Q: The target is the bHLH96-like transcription factor from Cucurbita.

Target sequence: MASTDRSNSSNPNNVIDIEVSMAECHARIKIRCRKFPKQLRKIVSGLHSLRLTVLQLNVSTAHQIALYSFTLKVEEDCALCSEEEISRGVYQLLCRIQEEAFSV

Starting minibinder sequence: MELELEKEQLTPHLTAYRTKEGKAIIIAYYSKKDGVERLNVTVINPQGYRFYFEVENDELKVEVN

In silico complex, binder last:
């Protein structure tokens, strides 16, 4: 159970779904969530702070729903060592970004 | 220090961004039609520059620092 369900008793209209797979020094992350202003920039900034370097990115958005797909290099100094750790770190990042957007 | 990016429009939707020293390149596809937005970015970055992406006014903005 590397991906924990994050949509239980919280706001059902603001579900964040994250899938992570990891191979060697690379990670693939797929995120489905609501779109907010400047969210892409904030996600990329957070990934860099986690020492996950963007190599490829796909974004598709429609009707306020964003699908992000990242291919990332896991840098040697990255403290996240597993798919579960990366998923948790990314989930916390997304939650922070969206909390900031709701507080506007 | 902010690095400058040289921009080259390859097709109406496909843009290349290169650092001035030529050590990194970004190939970006961006389109928006009928409320559906699509972005695909590939980063060739052996030097480890930090690139940031933002869509403003239906236009992709790419920064490096």
């Amino acid at each position: 159970m590397a991906s924990t369900d994050r949509s239980n008793s919280s706001n059902p209209n603001n579900v964040i779904d994250i899938e992570v797979s990891m191979a060697e020094c690379h990670a693939r992350i797929k995120i489905r969530c609501r779109k907010f202003p400047k969210q892409l920039r904030k996600i990329v900034s957070g990934l860099h702070s986690l020492r996950l370097t963007v190599l490829q990115l796909n974004v598709s958005t429609a009707h306020q729903i964003a699908l992000y797909s990242f291919t990332l290099k896991v840098e040697e100094d990255c403290a996240l060592c597993s798919e579960e750790e990366i998923s948790r770190g990314v989930y916390q990042l997304l939650c922070r970004i969206q909390e900031e957007a709701f507080s506007v | 220090m902010e690095l400058e990016l040289e921009k080259e429009q390859l097709t109406p939707h496909l843009t290349a961004y290169r650092t001035k020293e030529g050590k990194a390149i970004i190939i970006a596809y961006y389109s928006k039609k009928d409320g559906v937005e699509r972005l695909n970015v590939t980063v060739i970055n052996p030097q480890g520059y930090r690139f940031y992406f933002e869509v403003e006014n239906d236009e992709l903005k790419v920064e490096v620092n």

A: Every structure here is predicted, and every binding outcome is computed from those structures rather than measured.

Q: What does Ile25Thr, in the binder's third strand, do?

A: It is expected to enhance affinity and becomes part of the parent sequence. Neither isoleucine nor the smaller, more polar threonine keeps in contact with the target. Elsewhere, binder Leu39 shifts its packing from target Val59 to Leu57, and binder Phe53 leaves target Leu40. These shifts do not clearly explain the gain.

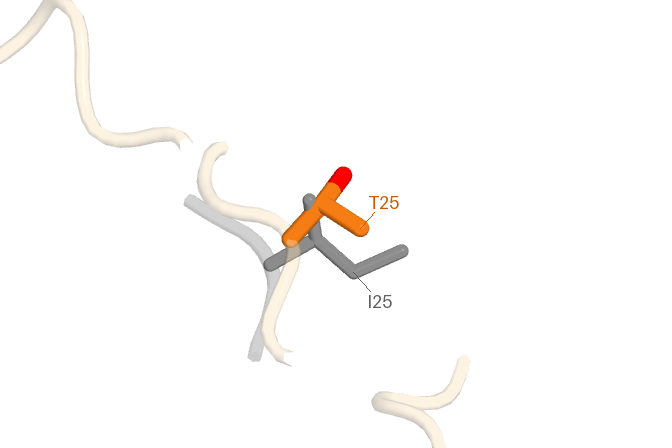
Ile25Thr, with the old side chain gray and the new one orange; target residues, otherwise blue, are too distant to be drawn. The close-ups each come from a single predicted structure, whose polar contacts are dashed; the discussion ignores those that don't recur across predictions.

Q: What about Thr42Leu, in the fourth strand?

A: This variant ranks far worse and is dropped. Binder Thr42 only grazes target Leu55 and Gln56, and with leucine the binder cannot be placed reliably on the target. So light an original contact does not account for so large a loss.

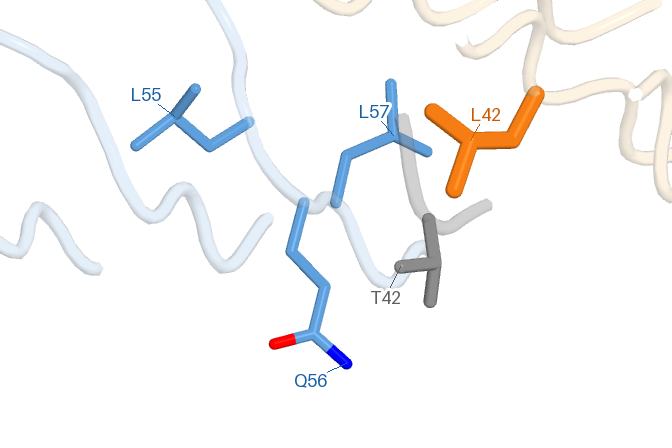
Thr42Leu overlaid on the parent's pose, with target Leu55, Gln56 and Leu57.

Q: How does Ala24Ser fare?

A: It ranks better, so Ser24 joins Thr25 in the parent sequence. The mutation adds a hydroxyl to the third strand, but neither residue has a lasting contact with the target, so any benefit is presumably indirect.

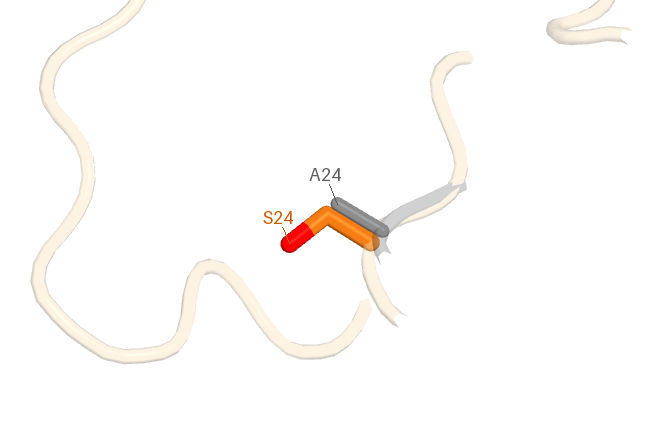
Ala24Ser, with no target residue near enough to show.

Q: And Thr42Leu on this new parent sequence?

A: Predicted affinity is about unchanged, and threonine stays. Both side chains rest against target Gln56, though binder Asn40 loses its packing with target Asn58 in the variant. A mutation that is very costly without binder Ser24 is neutral with it, so a predicted effect can depend on the surrounding sequence.

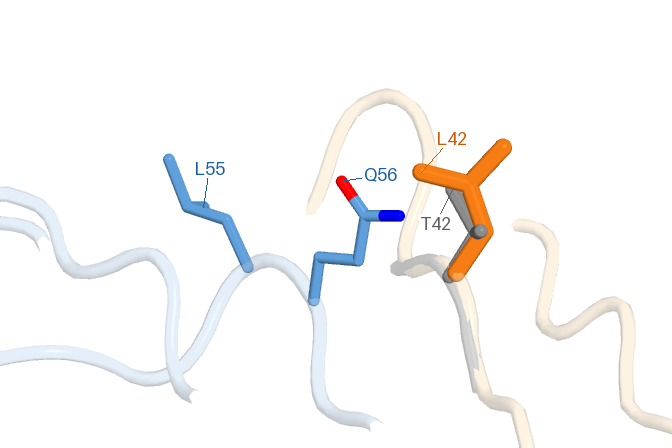
Thr42Leu beside target Leu55 and Gln56.

Q: What happens with Glu37Tyr/Glu63Gln?

A: The pair is expected to reduce affinity sharply and is not kept. In the parent, binder Glu37 on the fourth strand forms a salt bridge with target Lys35 and hydrogen bonds with target Thr61, including one between backbones. Binder Glu63 on the sixth strand forms a salt bridge with target Arg41. The variant has no dependable pose. Removing negative charges that face a basic surface is a plausible cause, but neither mutation can be blamed individually.

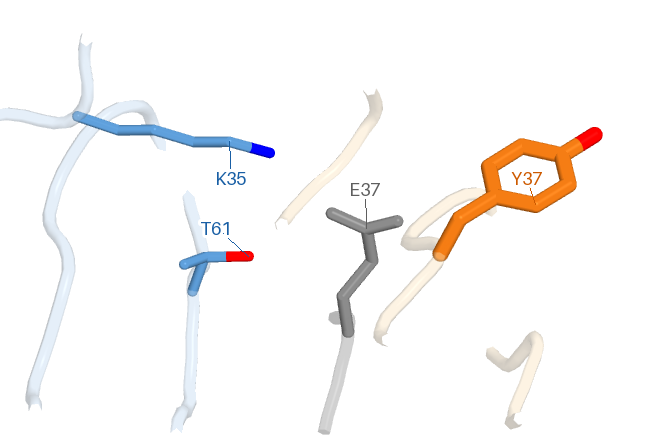
Glu37Tyr overlaid on the parent's pose, with target Lys35 and Thr61.

Q: What does Glu8Arg do in the first strand?

A: It ranks about level with the parent sequence, which keeps its glutamate. Neither side chain engages the target consistently, which probably explains why even a charge reversal makes little difference.

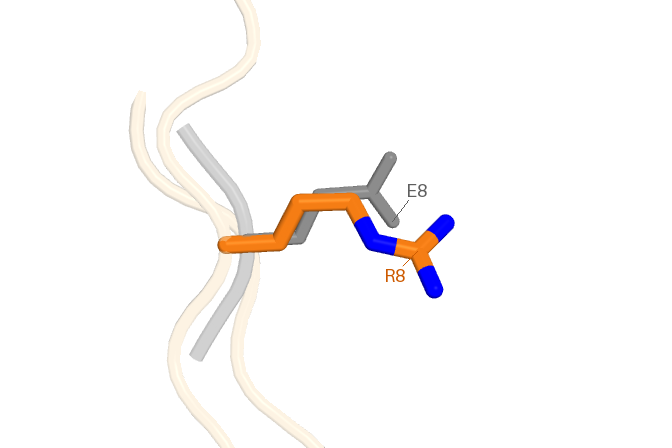
Glu8Arg, with no target residue within drawing range.

Q: How does Arg38Thr/Thr42Arg compare?

A: Little change in affinity is expected, and neither mutation carries forward. On the binder's fourth strand, Arg38 only brushes target Val59 and Ser60, while the shorter threonine settles against Ser60. At binder position 42, arginine lies against target Gln56 just as threonine does. Binder Asn40 loses its packing with target Asn58, so small gains and losses may cancel.

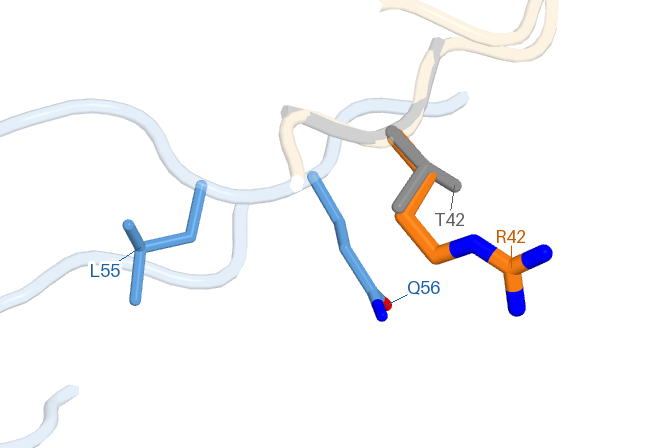
Thr42Arg next to target Leu55 and Gln56.

Q: And Arg38Ile?

A: The ranking hardly moves, so arginine remains. Isoleucine skims target Asn58, Val59 and Ser60, much as arginine skims the latter two, so the hydrophobic side chain seems to find little to bury itself against. Binder Asn40 loses both its hydrogen bond and its packing with target Asn58, suggesting that these contacts are dispensable.

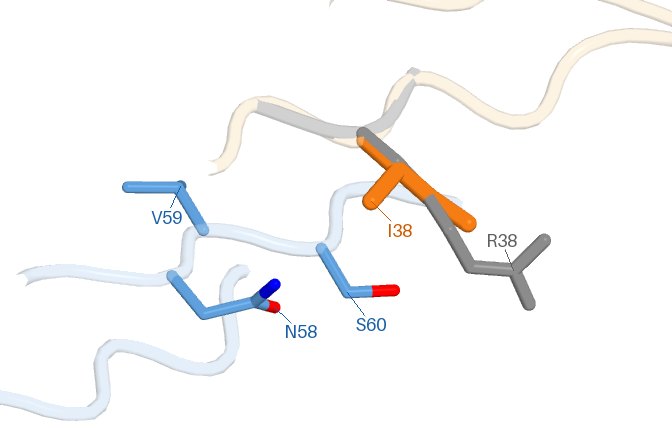
Arg38Ile with target Asn58, Val59 and Ser60.

Q: What comes of Leu39Thr/Val41Asn, also in the fourth strand?

A: A large reduction in affinity is predicted, and the parent sequence stands. Binder Leu39 and Val41 both press against target Leu57, while their backbones hydrogen bond to target Val59 and Leu57 respectively, pairing the binder's strand with the target's. The replacements make only glancing contact, and binder Tyr52 also comes away from target His48. Polar side chains probably suit this hydrophobic patch poorly and loosen the pairing, though each mutation's share is unknown.

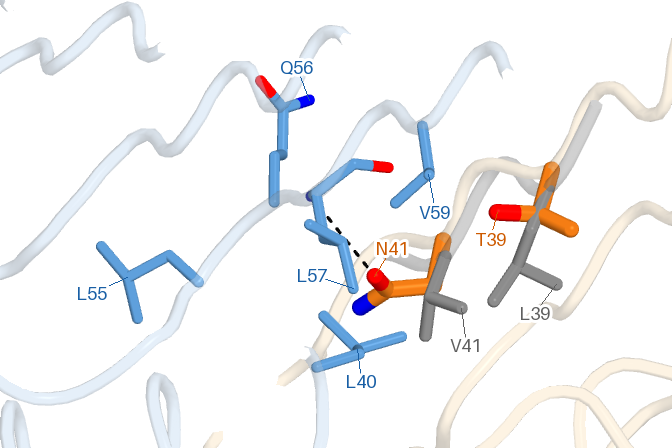
Leu39Thr/Val41Asn with target Leu40, Leu55, Gln56, Leu57 and Val59.

Q: What about Leu39Trp?

A: It ranks worse and is set aside. Tryptophan retains the backbone hydrogen bond with target Val59 but gives up leucine's packing against target Leu57. Binder Phe53 gains a backbone hydrogen bond with target Arg41, and binder Val55 meets target Leu40, while the salt bridge from binder Glu37 to target Lys35 disappears. The bulky ring may force a less favorable fit across the interface.

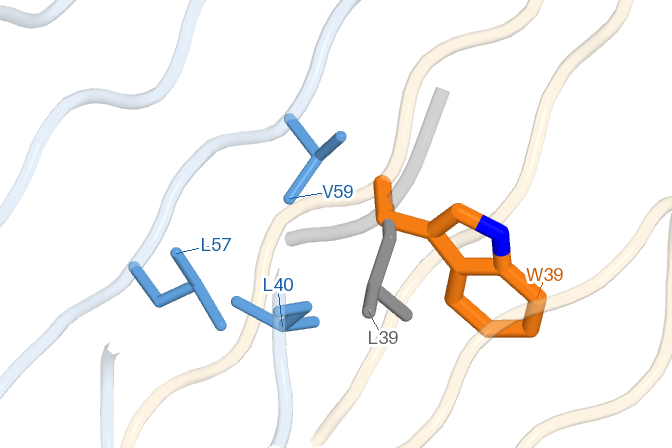
Leu39Trp among target Leu40, Leu57 and Val59.

Q: How does Glu21Tyr/Asn65Gln turn out?

A: This variant is expected to enhance affinity, and both mutations enter the parent sequence. Binder positions 21 and 65, in the second and sixth strands, have no persistent target contact before or after. Binder Pro46 gains packing against target Thr53, while binder Phe53 loses it against target Val44. An indirect adjustment is possible, but the contacts establish neither the cause nor which mutation matters.

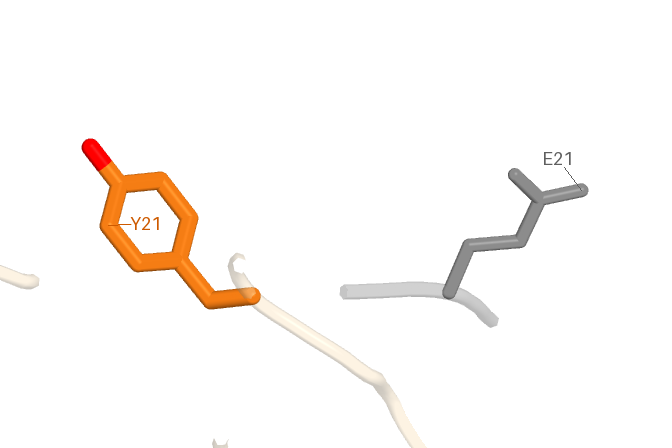
Glu21Tyr with the earlier binder overlaid on the variant's pose, and no target residue close enough to draw.

Q: What is the effect of Gly35Asn?

A: Affinity is expected to stay about the same, and glycine is retained. Either residue at this binder loop position sits at the fringe of target Thr61 and Ala62, and the added amide finds no steady hydrogen bond there.

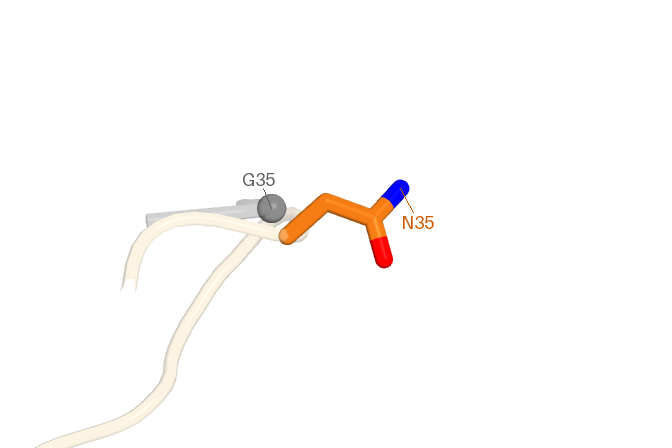
Gly35Asn near target Thr61 and Ala62.

Q: And Val41Leu/Tyr52Asn?

A: That combination ranks far worse and is discarded. Binder Val41 meets target Leu57 through both backbone bonding and packing, and binder Tyr52, on the fifth strand, lies across Arg41, Ser45 and His48 of the target helix. The variant's placement is too uncertain to read contacts from. Asparagine lacks tyrosine's broad ring, and leucine is larger and less suited to a strand than valine, so either or both could be responsible.

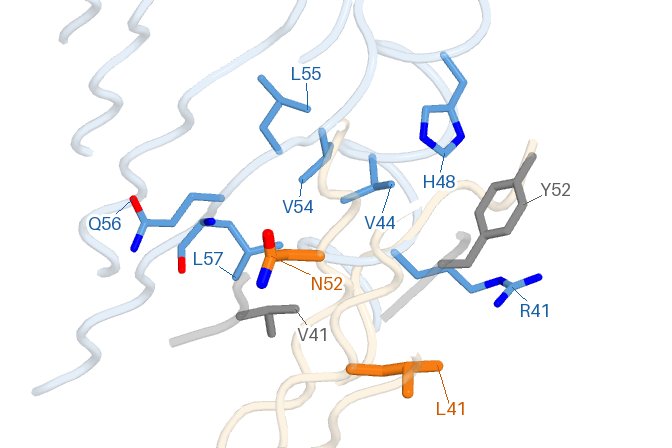
Val41Leu/Tyr52Asn overlaid on the parent's pose, with target residues including Arg41, Val44, His48 and Leu57.

Q: What does Arg50Leu/Phe51Gln do in the fifth strand?

A: It is expected to reduce affinity, so neither mutation is adopted. Leucine preserves binder Arg50's packing against target His48 and removes a positive charge close to target Arg51. Glutamine, like binder Phe51, makes only faint contact with target Val44 and His48. Relieving charge repulsion would ordinarily help, so the contacts leave this result unexplained.

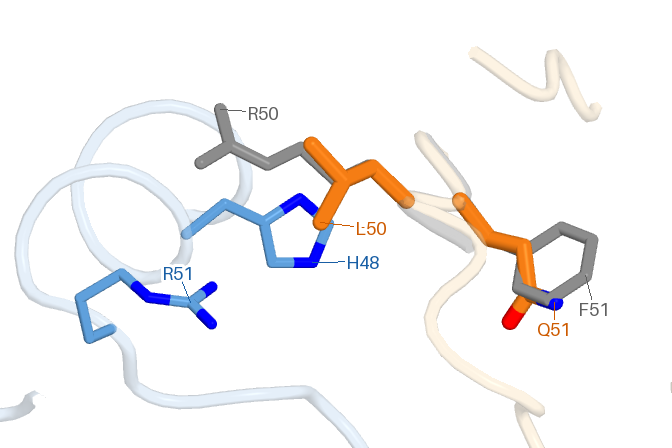
Arg50Leu/Phe51Gln with target His48 and Arg51.

Q: Where does Thr42Arg/Glu54Ser rank?

A: About even with the parent sequence, which is kept. Binder position 42 stays in marginal contact with target Leu55 and Gln56. On the fifth strand, binder Glu54 packs and forms a salt bridge with target Lys38, whereas serine merely grazes target Leu40 and Arg41. Binder Glu56 also loses its bridge to that lysine, while binder Phe53 regains target Val44. Either those bridges contribute little or the recovered packing offsets them.

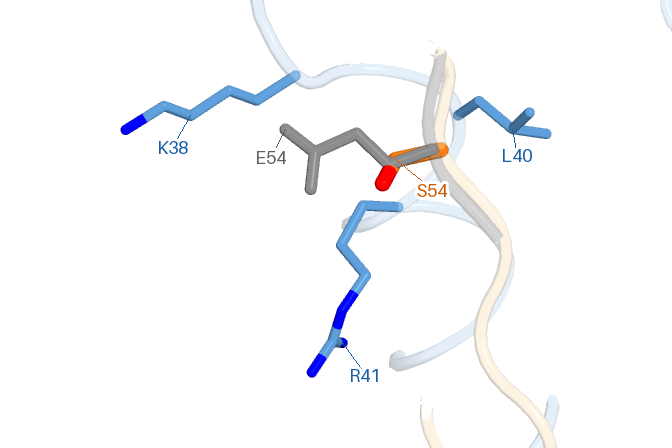
Glu54Ser with target Lys38, Leu40 and Arg41.

Q: How about Leu39Val?

A: No real change in affinity is predicted, and leucine stays. Valine holds the backbone hydrogen bond with target Val59 but no longer packs against target Leu57. Binder Phe53 picks up a backbone hydrogen bond with target Arg41 and packing with target Val44. Since valine and tryptophan both lose the Leu57 contact, tryptophan's poorer showing more likely reflects its bulk.

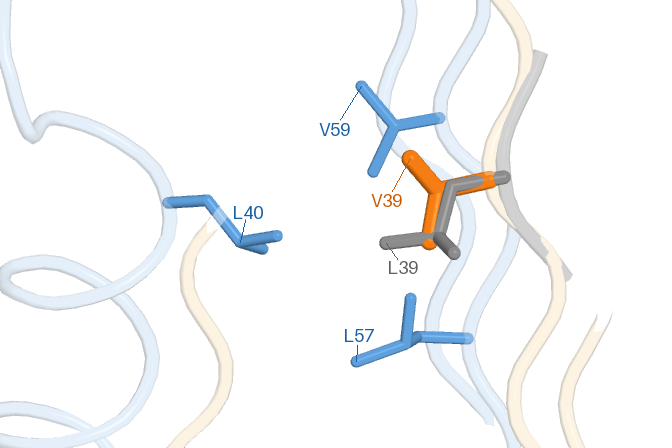
Leu39Val among target Leu40, Leu57 and Val59.

Q: What follows from Phe53Glu?

A: It is expected to reduce affinity greatly, and the parent sequence keeps phenylalanine. From the fifth strand, binder Phe53 rests against target Leu57, while the glutamate variant yields no trustworthy arrangement of the complex. The likely reason is that a charged group replaces an aromatic ring in hydrophobic surroundings, where shedding water is costly.

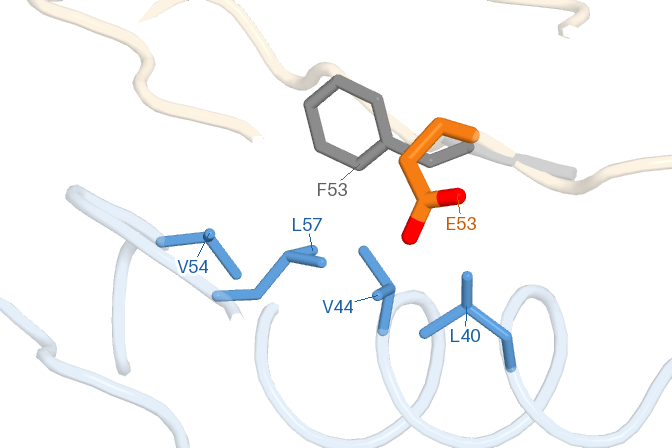
Phe53Glu overlaid on the parent's pose, with target Leu40, Val44, Val54 and Leu57.

Q: And Arg38Thr by itself?

A: It ranks much the same and is not carried forward. Threonine makes a hydrogen bond to target Ser60, where arginine has only slight contact with that residue and Val59. Meanwhile, binder Asn40 loses its hydrogen bond and packing with target Asn58, so one polar contact appears to be traded for another.

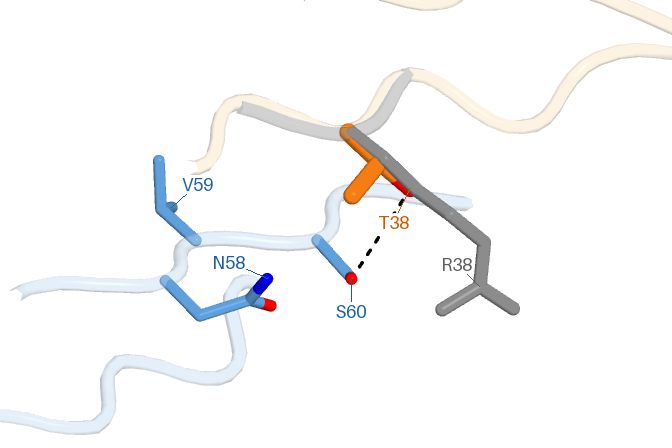
Arg38Thr beside target Asn58, Val59 and Ser60.

Q: Which design is best overall?

A: The one carrying Glu21Tyr/Ala24Ser/Ile25Thr/Asn65Gln. It ranks far better than the starting minibinder, and its interface is predicted with confidence.

Its sequence: MELELEKEQLTPHLTAYRTKYGKSTIIAYYSKKDGVERLNVTVINPQGYRFYFEVENDELKVEVQ

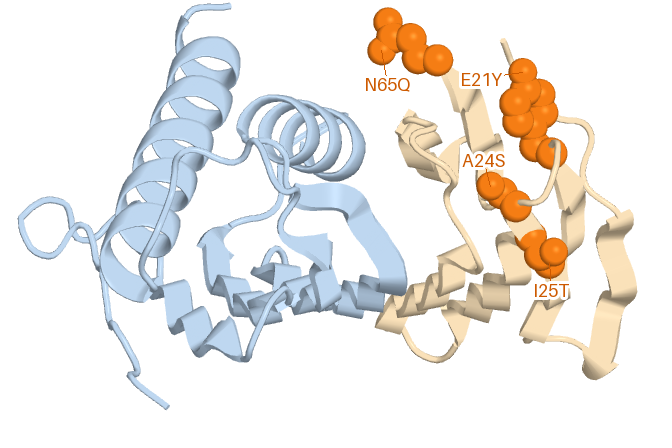
The whole final complex, with the target pale blue, the binder pale orange and the side chains that differ from the start as orange spheres.

Q: What does this target want from a binder?

A: The predictions favor a strand that pairs with the target's own, with the backbones of binder Glu37, Leu39, Val41 and Val43 bonding to target Thr61, Val59, Leu57 and Leu55 respectively. Modestly sized hydrophobic side chains suit this face: leucine or valine at binder position 39, and the retained valines at 41 and 43. Binder Phe53 adds a ring against target Leu57, binder Tyr52 covers the target helix, and binder Pro46 rests on target Thr53 and Leu55.

Around that core, the predictions favor keeping acidic residues near the target's basic ones. Binder Glu63 bridges to target Arg41, and replacing it together with binder Glu37 is costly, although the bridges from binder Glu54 and Glu56 to target Lys38 appear more expendable. Binder positions 8, 35 and 38 tolerate the mutations tried, while tolerance at 42 depends on the parent sequence. All the gains arise at positions without steady target contact, so such sites deserve attention too.

The predictions disfavor glutamate at binder position 53 and tryptophan at 39. They also disfavor making 39 and 41 polar together, Val41Leu/Tyr52Asn and Arg50Leu/Phe51Gln, with each of those warnings applying to the pair as a whole.